# Swapping side chains in a minibinder against a Callevirus transglycosylase domain

Our target was a transglycosylase SLT domain-containing protein from Callevirus: MRLFILLSVVLFSVESHAADLDKIIEALKYIESNNNPDAIGDNGRSFGILQIQKACVKDVNRRFGTSYRHKDMFNVECAEEVFKLYATIGIERYLKKYGKSPTAEVIVRNHNGGVYQGYKIEATKGYYRKYKKVREKLDSRIN

Our starting design was a minibinder of 74 residues: MTYTERLIAEAKRLYREYIAEEEGKLRKFPNPRTERPLGPMQALDIDAIDEFSDDDLESFIEGLRALIERIRAA

Co-folded model of the target and the binder:
Amino acid sequence: MRLFILLSVVLFSVESHAADLDKIIEALKYIESNNNPDAIGDNGRSFGILQIQKACVKDVNRRFGTSYRHKDMFNVECAEEVFKLYATIGIERYLKKYGKSPTAEVIVRNHNGGVYQGYKIEATKGYYRKYKKVREKLDSRIN
Amino acid sequence: MTYTERLIAEAKRLYREYIAEEEGKLRKFPNPRTERPLGPMQALDIDAIDEFSDDDLESFIEGLRALIERIRAA
């Protein structure tokens, strides 16, 4: 019984994150670039539909053995993959520290402020409030 | 010319080239049902480039080159 409970909790957490990540990505594409894969922001530091910075790409490559270039962030599929891998760094750190899966708020704030400190930074609260408003609009379009 | 002055000149040259390429792309394939604005690149104050750091100028140049290459390949 104990083993089945542990497996169920881990399995649901993983599936929940995967589903949440796709919904998070949809809203963040709108927030970051208005769905423009050619966006350059932050004085040239942020590329593509998700406005990914070079440091993020470097962290992903180092952690997962990938070889993305910063300019690959203009390709939507590459940007989505790098987002998911970067978010995974934060999810794993959060799980290790607190023993539970992070909420969407943690993941969203970490995109704005980085996976090490983002969810703790006061300034990223406003970014999450914007995310919630966009998510509500996108969810109501289906309903 | 200083290194910074060369970077600023190149960034401005590429920015003007990108805007011209982007406008040509739109004229070739107009979509009157598309109401979304193009990206914020057209709203950039070109004189703001004078204030970019060398690292930001290098990133901006890299990004502009990549975008121009993609437009020309399309």
């Amino acid at each position: 019984m104990r083993l089945f409970i542990l497996l169920s909790v881990v399995l649901f957490s993983v599936e929940s994150h995967a589903a949440d990540l796709d919904k998070i990505i949809e809203a963040l594409k709108y927030i970051e670039s208005n769905n423009n894969p050619d966006a350059i922001g932050d004085n040239g530091r942020s590329f593509g539909i998700l406005q990914i910075q070079k440091a993020c790409v470097k962290d992903v490559n180092r952690r997962f053995g990938t070889s993305y270039r910063h300019k690959d962030m203009f390709n939507v599929e590459c940007a989505e993959e790098v987002f998911k891998l970067y978010a995974t760094i934060g999810i794993e750190r959060y799980l290790k520290k607190y023993g539970k899966s992070p909420t969407a708020e943690v993941i969203v704030r970490n995109h704005n402020g980085g996976v090490y400190q983002g969810y703790k930074i006061e300034a990223t609260k406003g970014y999450y409030r914007k995310y919630k408003k966009v998510r509500e609009k996108l969810d109501s379009r289906i309903n | 010319m200083t290194y910074t002055e060369r970077l600023i000149a190149e960034a401005k040259r590429l920015y003007r080239e990108y805007i011209a390429e982007e406008e040509g792309k739109l004229r070739k394939f107009p979509n009157p049902r598309t109401e979304r604005p193009l990206g914020p690149m057209q709203a950039l104050d070109i004189d703001a480039i004078d204030e970019f750091s060398d690292d930001d100028l290098e990133s901006f140049i890299e990004g502009l080159r990549a975008l121009i290459e993609r437009i020309r390949a399309a």

Let's begin with the site. On the target, a largely polar loop region ran from N34 to F47 and included the acidic D38 and the hydrophobic I40. Beside it, target helices supplied K54, H70, K71 and F74. The binder met this surface mainly through its helix 4.

All the structures and binding effects here were model predictions, and experiments might show something different.

## 1. R70K

On binder helix 4, R70 formed a salt bridge with target D38, and it both leaned on target F74 and hydrogen-bonded to its backbone. Under the R70K variant, interaction with the target was predicted to be strongly disfavoured, so we kept the starting design.

No reliable pose emerged. Lysine preserved the charge, but its single amine probably could not serve both partners as arginine's broad guanidinium group had.

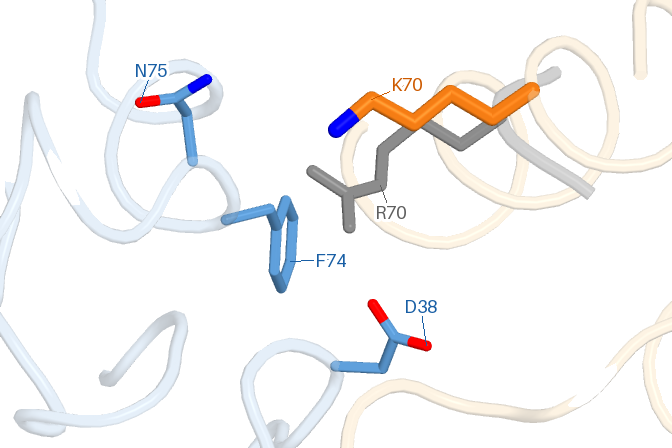
R70K laid onto the earlier pose near target D38, F74 and N75, with the old side chain gray, the new one orange and target residues blue. Only one of the repeated predictions is pictured each time, with dashes for its possible hydrogen bonds; some don't hold up in repeat predictions, and the text doesn't count them.

## 2. P37A+P40S

Over on binder helix 2, P37 grazed target N34, and P40 grazed target N36. In our computational screen, P37A+P40S was predicted to strengthen binding greatly, and this variant became the running best.

A37 only brushed target N36 and D38, and S40 brushed the same N36. But on binder helix 4, S59 gained a hydrogen bond to the backbone of target G44, and L64 settled against target I40. Proline restricts the backbone, so removing one or both may have let the binder seat better. We could not credit either swap alone.

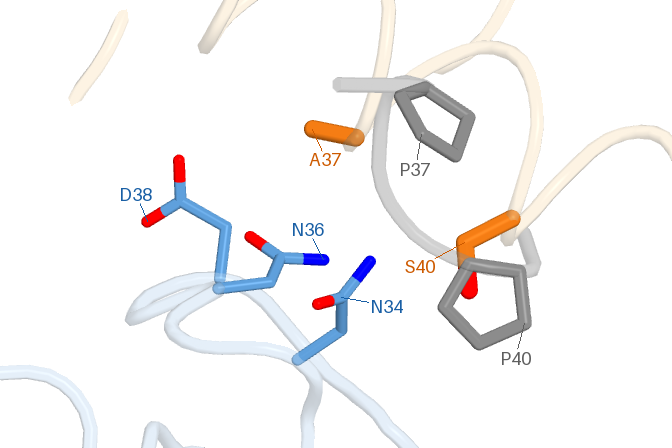
P37A+P40S beside target N34, N36 and D38.

## 3. F52T+F60H

The binder's loop residue F52 rested on target N43, while F60 on helix 4 covered target I40 and G44. As a result of F52T+F60H, much of the predicted affinity was lost, and the running best stood.

The variant could not be placed with confidence. Trading two hydrophobic rings for more polar groups probably cost packing, though we couldn't separate their effects.

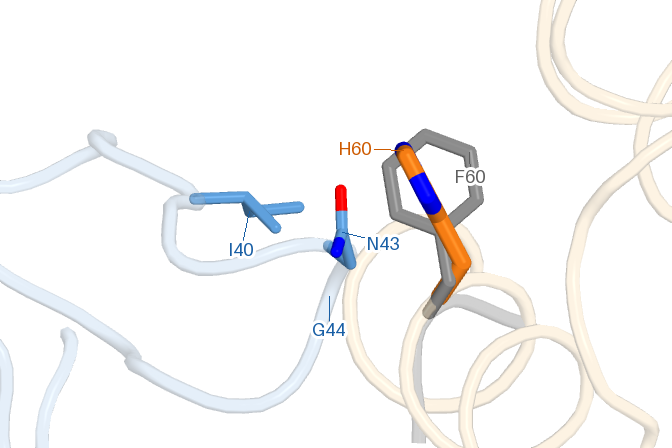
The F60H swap with target I40, N43 and G44.

## 4. D56Y

D56, early in binder helix 4, lay against target N43 and R45 and formed a salt bridge with the latter. Under D56Y, the modelled interaction was heavily disfavoured relative to the running best, and we dropped the swap.

There was no dependable pose to inspect. Tyrosine removed a charge and added a large ring, which may have crowded the target loop.

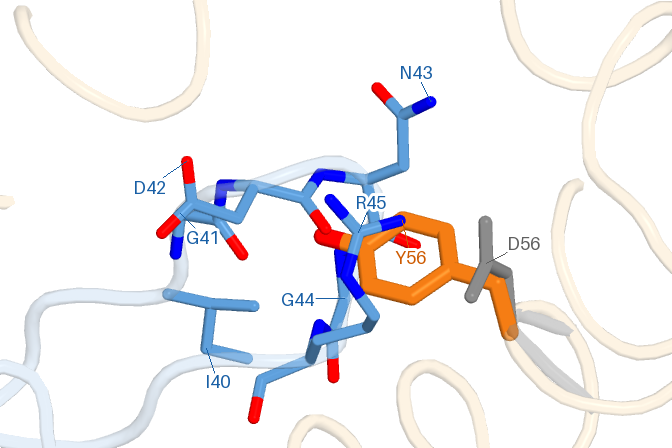
D56Y laid onto the earlier pose, along target residues I40 through R45.

## 5. L64F

Further along helix 4, binder L64 sat against target I40. L64F was predicted to weaken binding sharply, so the running best kept its leucine.

The new ring still reached target I40, but binder F60 lost its own contact with that residue. The larger side chain seems to have displaced its neighbour one turn away.

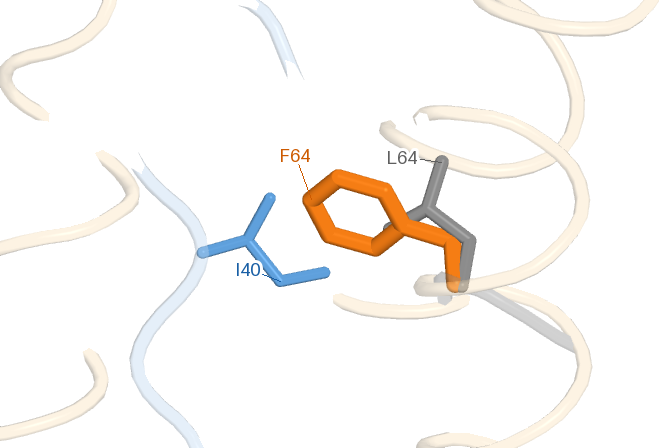
L64F next to target I40.

## 6. F52L

Back in the binder loop, F52, which lay on target N43, was now swapped by itself. With F52L, computed affinity fell far below that of the running best, and phenylalanine stayed.

Leucine still met target N43, so the contacts alone didn't explain the drop. Perhaps a flat aromatic face suited asparagine's planar amide better than a branched chain did.

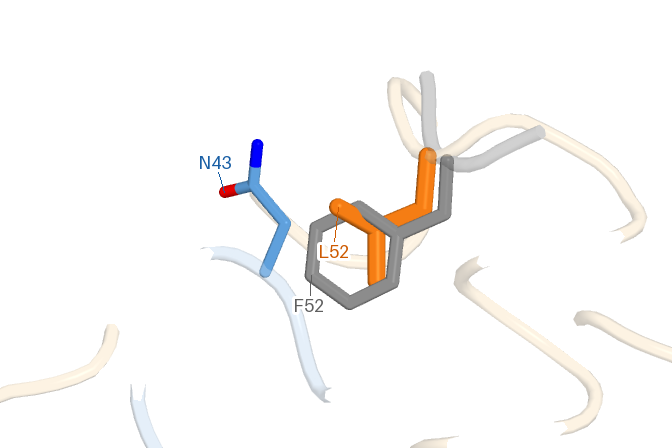
F52L beside target N43.

## 7. D56G

Recall that binder D56 touched target N43 and paired with the positive charge of target R45. Under the D56G variant, interaction was predicted to be favoured, giving us a new running best.

Glycine gave up the salt bridge and only skimmed target N43, G44 and R45. Meanwhile, binder R36 gained hydrogen bonds to the backbone of target N34 and N35 and came to rest on target N36. Removing the side chain may have allowed a better overall fit, a reading that would also account for the tyrosine result.

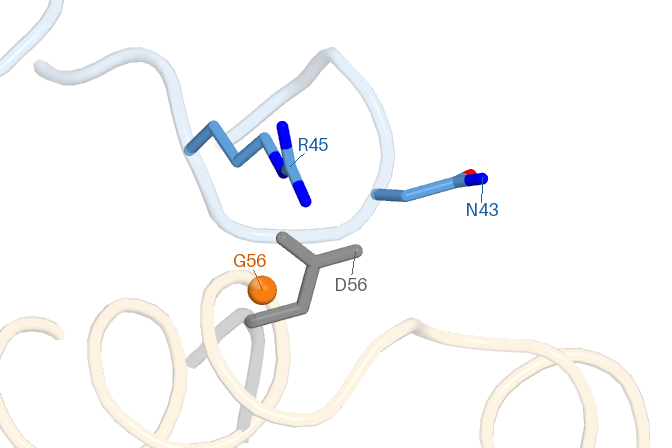
D56G with target N43 and R45.

## 8. F52R+S59N

Here binder F52 contacted target N43, and S59 on helix 4 hydrogen-bonded to the backbone of target G44. Our screen predicted that F52R+S59N would weaken binding severely, and neither swap was carried forward.

No trustworthy pose came out. Losing the ring could have been enough, judging by F52L, but the longer asparagine may also have fitted poorly where serine had bonded.

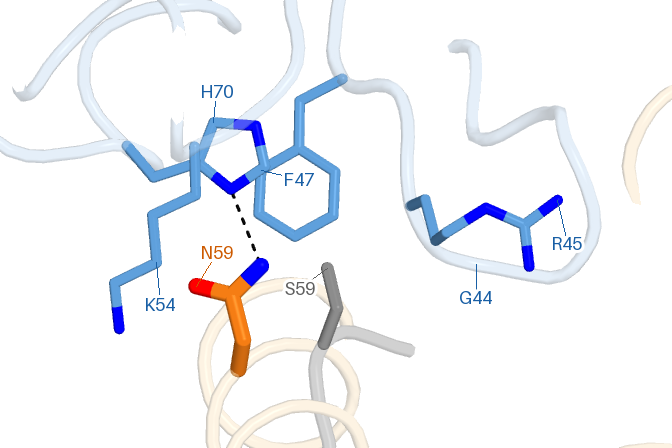
The S59N swap among target G44, R45, F47, K54 and H70.

## 9. M41L

By this point, M41 on binder helix 2 made only glancing contact with target I40. As a result of M41L, a great deal of predicted affinity was lost, leaving the running best unchanged.

Leucine found no lasting contact, and binder R36 lost its hydrogen bond to the backbone of target N34. Replacing flexible methionine with a branched side chain may have shifted how helix 2 sat.

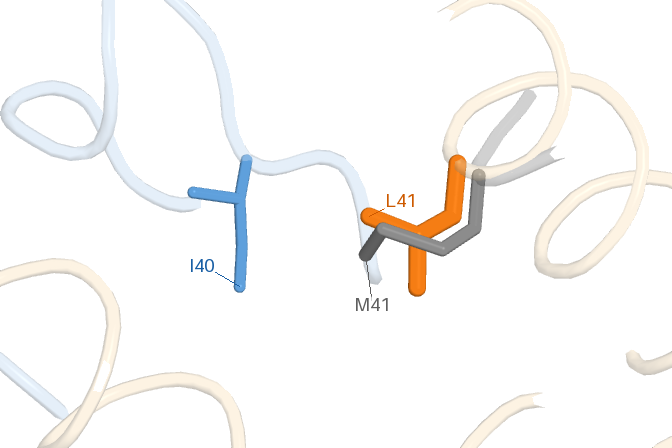
M41L near target I40.

## 10. F60V+G63I

On helix 4, binder F60 lay over target I40 and G44, sharing a backbone-to-backbone hydrogen bond with that glycine. Binder G63 lightly touched target I40, F47 and F74. Under F60V+G63I, the computed interaction was strongly disfavoured, and we set the pair aside.

The binder's placement became uncertain. Valine may have left a gap, or isoleucine may have added bulk where there was little room; this variant couldn't tell us which.

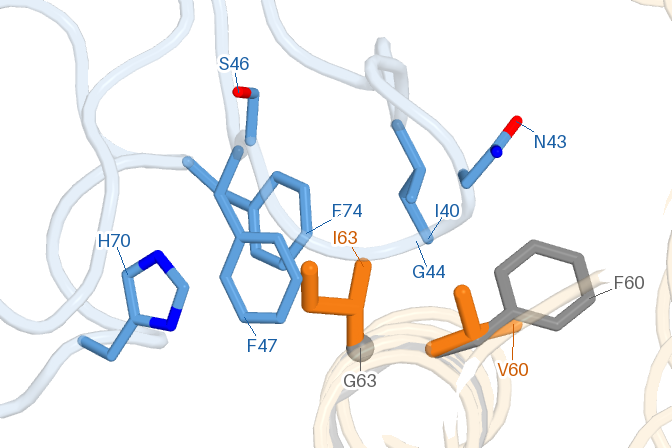
F60V+G63I laid onto the earlier pose, near target residues including I40, G44, F47 and F74.

## 11. F60Y

This swap added a hydroxyl to binder F60, the ring covering target I40 and G44. F60Y was predicted to weaken binding, so the running best held.

Tyrosine kept both contacts and the backbone hydrogen bond, leaving no obvious cause. One possibility was the cost of partly burying a polar group.

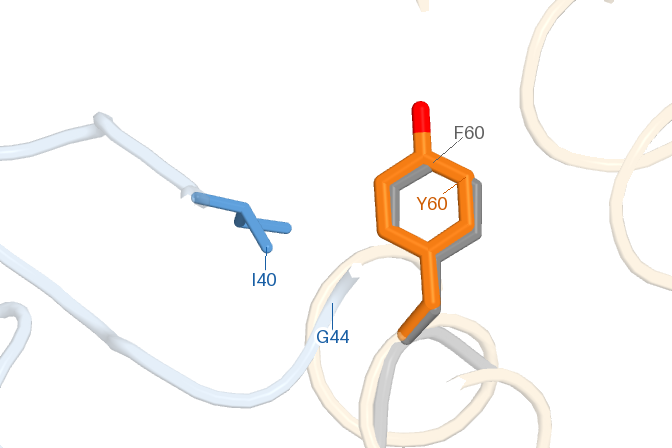
F60Y with target I40 and G44.

## 12. G56A

Binder G56 had only fleeting contact with target N43, G44 and R45. With G56A, modelled affinity was lost relative to the running best, and glycine stayed.

Alanine pressed against target N43 and R45, and binder M41 closed onto target I40, but binder R36 no longer rested on target N36. Notice that the added contacts didn't help: even a methyl group here apparently changed how the binder sat.

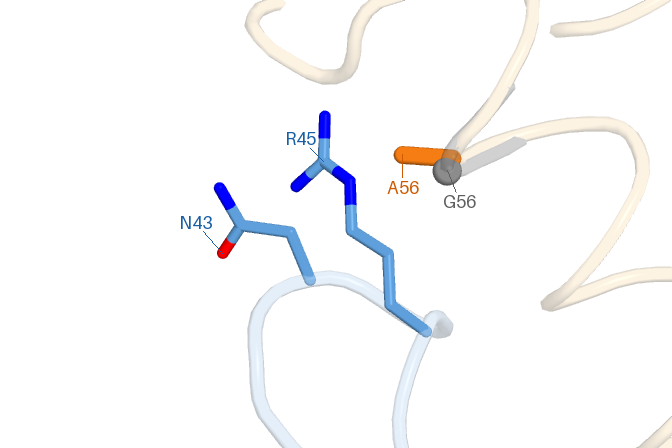
G56A beside target N43 and R45.

## 13. R36F+D55N

R36 on binder helix 2 hydrogen-bonded to the backbone of target N34 and N35 and lay against target N36. D55 on helix 4 just grazed target R45. Under R36F+D55N, interaction was predicted to be disfavoured, and we kept neither swap.

Binder F36 merely brushed target N36, while binder N55 made no consistent contact. A phenyl ring cannot donate arginine's hydrogen bonds, which was a plausible cause, although D55N may have contributed.

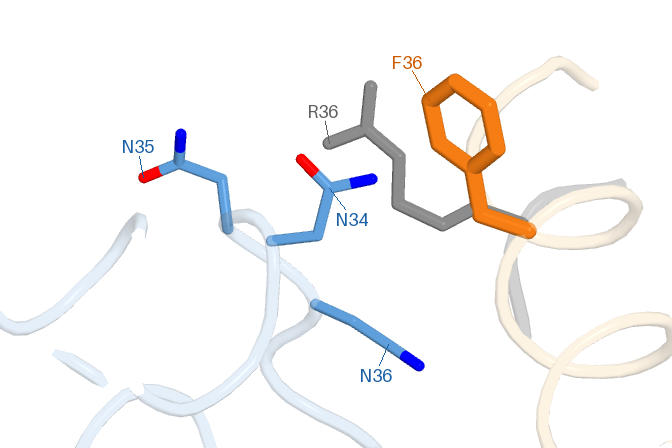
The R36F swap with target N34, N35 and N36.

## 14. L67Y

L67 on binder helix 4 nestled among target D38, I40 and F74. In our screen, L67Y was predicted to weaken binding greatly, and the running best was retained.

The variant had no well-defined pose. Tyrosine was probably too long, or too polar at its tip, for the space leucine had filled.

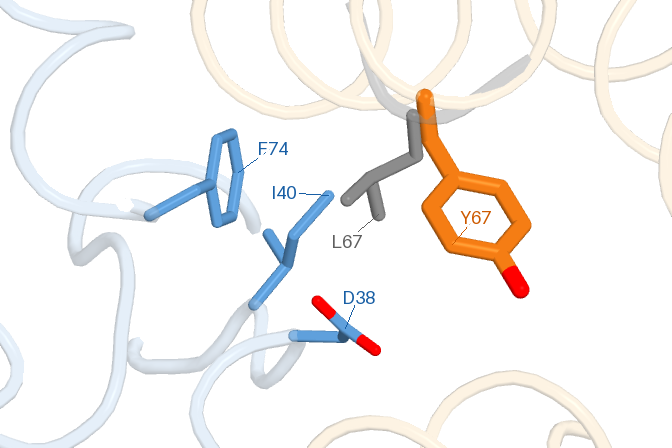
L67Y laid onto the earlier pose among target D38, I40 and F74.

## 15. L64F

Binder L64, still against target I40, received the same swap as before, this time with D56G in place. As a result of L64F, much of the expected affinity was again lost, and leucine stayed.

Now no convincing pose appeared at all. Whatever room glycine had made at position 56 apparently didn't accommodate a ring at 64.

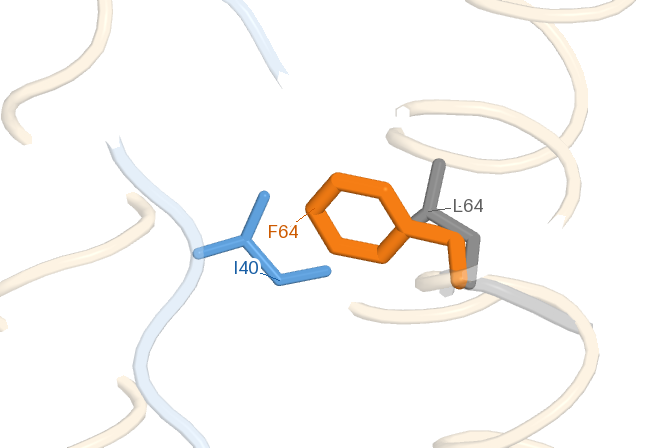
L64F and target I40.

## 16. G39R

G39 on binder helix 2 had no sustained contact with the target. Under the G39R variant, the modelled interaction was favoured, and it became the running best.

Arginine made no sustained contact either, so the contacts left this gain unexplained. It may have steadied the helix, since arginine generally suits helices better than glycine.

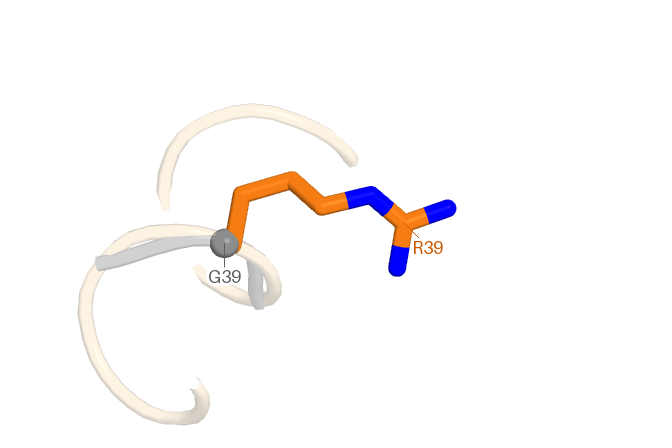
G39R, with no target residue near enough to be drawn.

## The best design and what the target wanted

The best design overall carried P37A+G39R+P40S+D56G and was predicted to bind far better than the start: MTYTERLIAEAKRLYREYIAEEEGKLRKFPNPRTERALRSMQALDIDAIDEFSDDGLESFIEGLRALIERIRAA

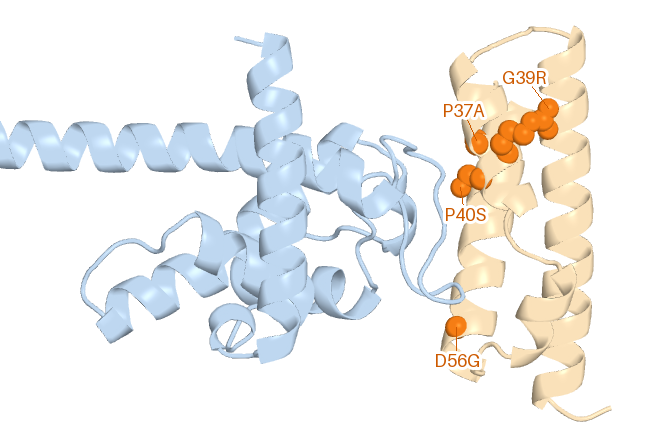
The whole final complex, with the target pale blue, the binder pale orange and side chains that differ from the start as orange spheres.

So what did the predictions favour? In this confidently modelled complex, binder helix 4 carried most of the interface. Its F60, L64 and L67 gathered around target I40, while its A66 met target K71 and F74. The favoured pattern was phenylalanine at 60 and leucine at 64 and 67, with another phenylalanine at binder position 52 against target N43.

Polar contacts surrounded that core. Binder R70 linked target D38 with the backbone of target F74, a role in which the predictions preferred arginine to lysine. Binder S59 and R36 hydrogen-bonded to the backbone of target G44 and N34 respectively, though neither was swapped alone. Binder E62 paired with target K54, and binder E22 sat near the like charge of target D38; both went untested.

The predictions also favoured glycine at binder position 56, even at the price of a salt bridge, along with arginine at 39, methionine at 41 and the joint replacement of the prolines at 37 and 40. They argued against aromatic bulk at 64 or 67, a hydroxyl on the ring at 60, and giving up the ring at 52.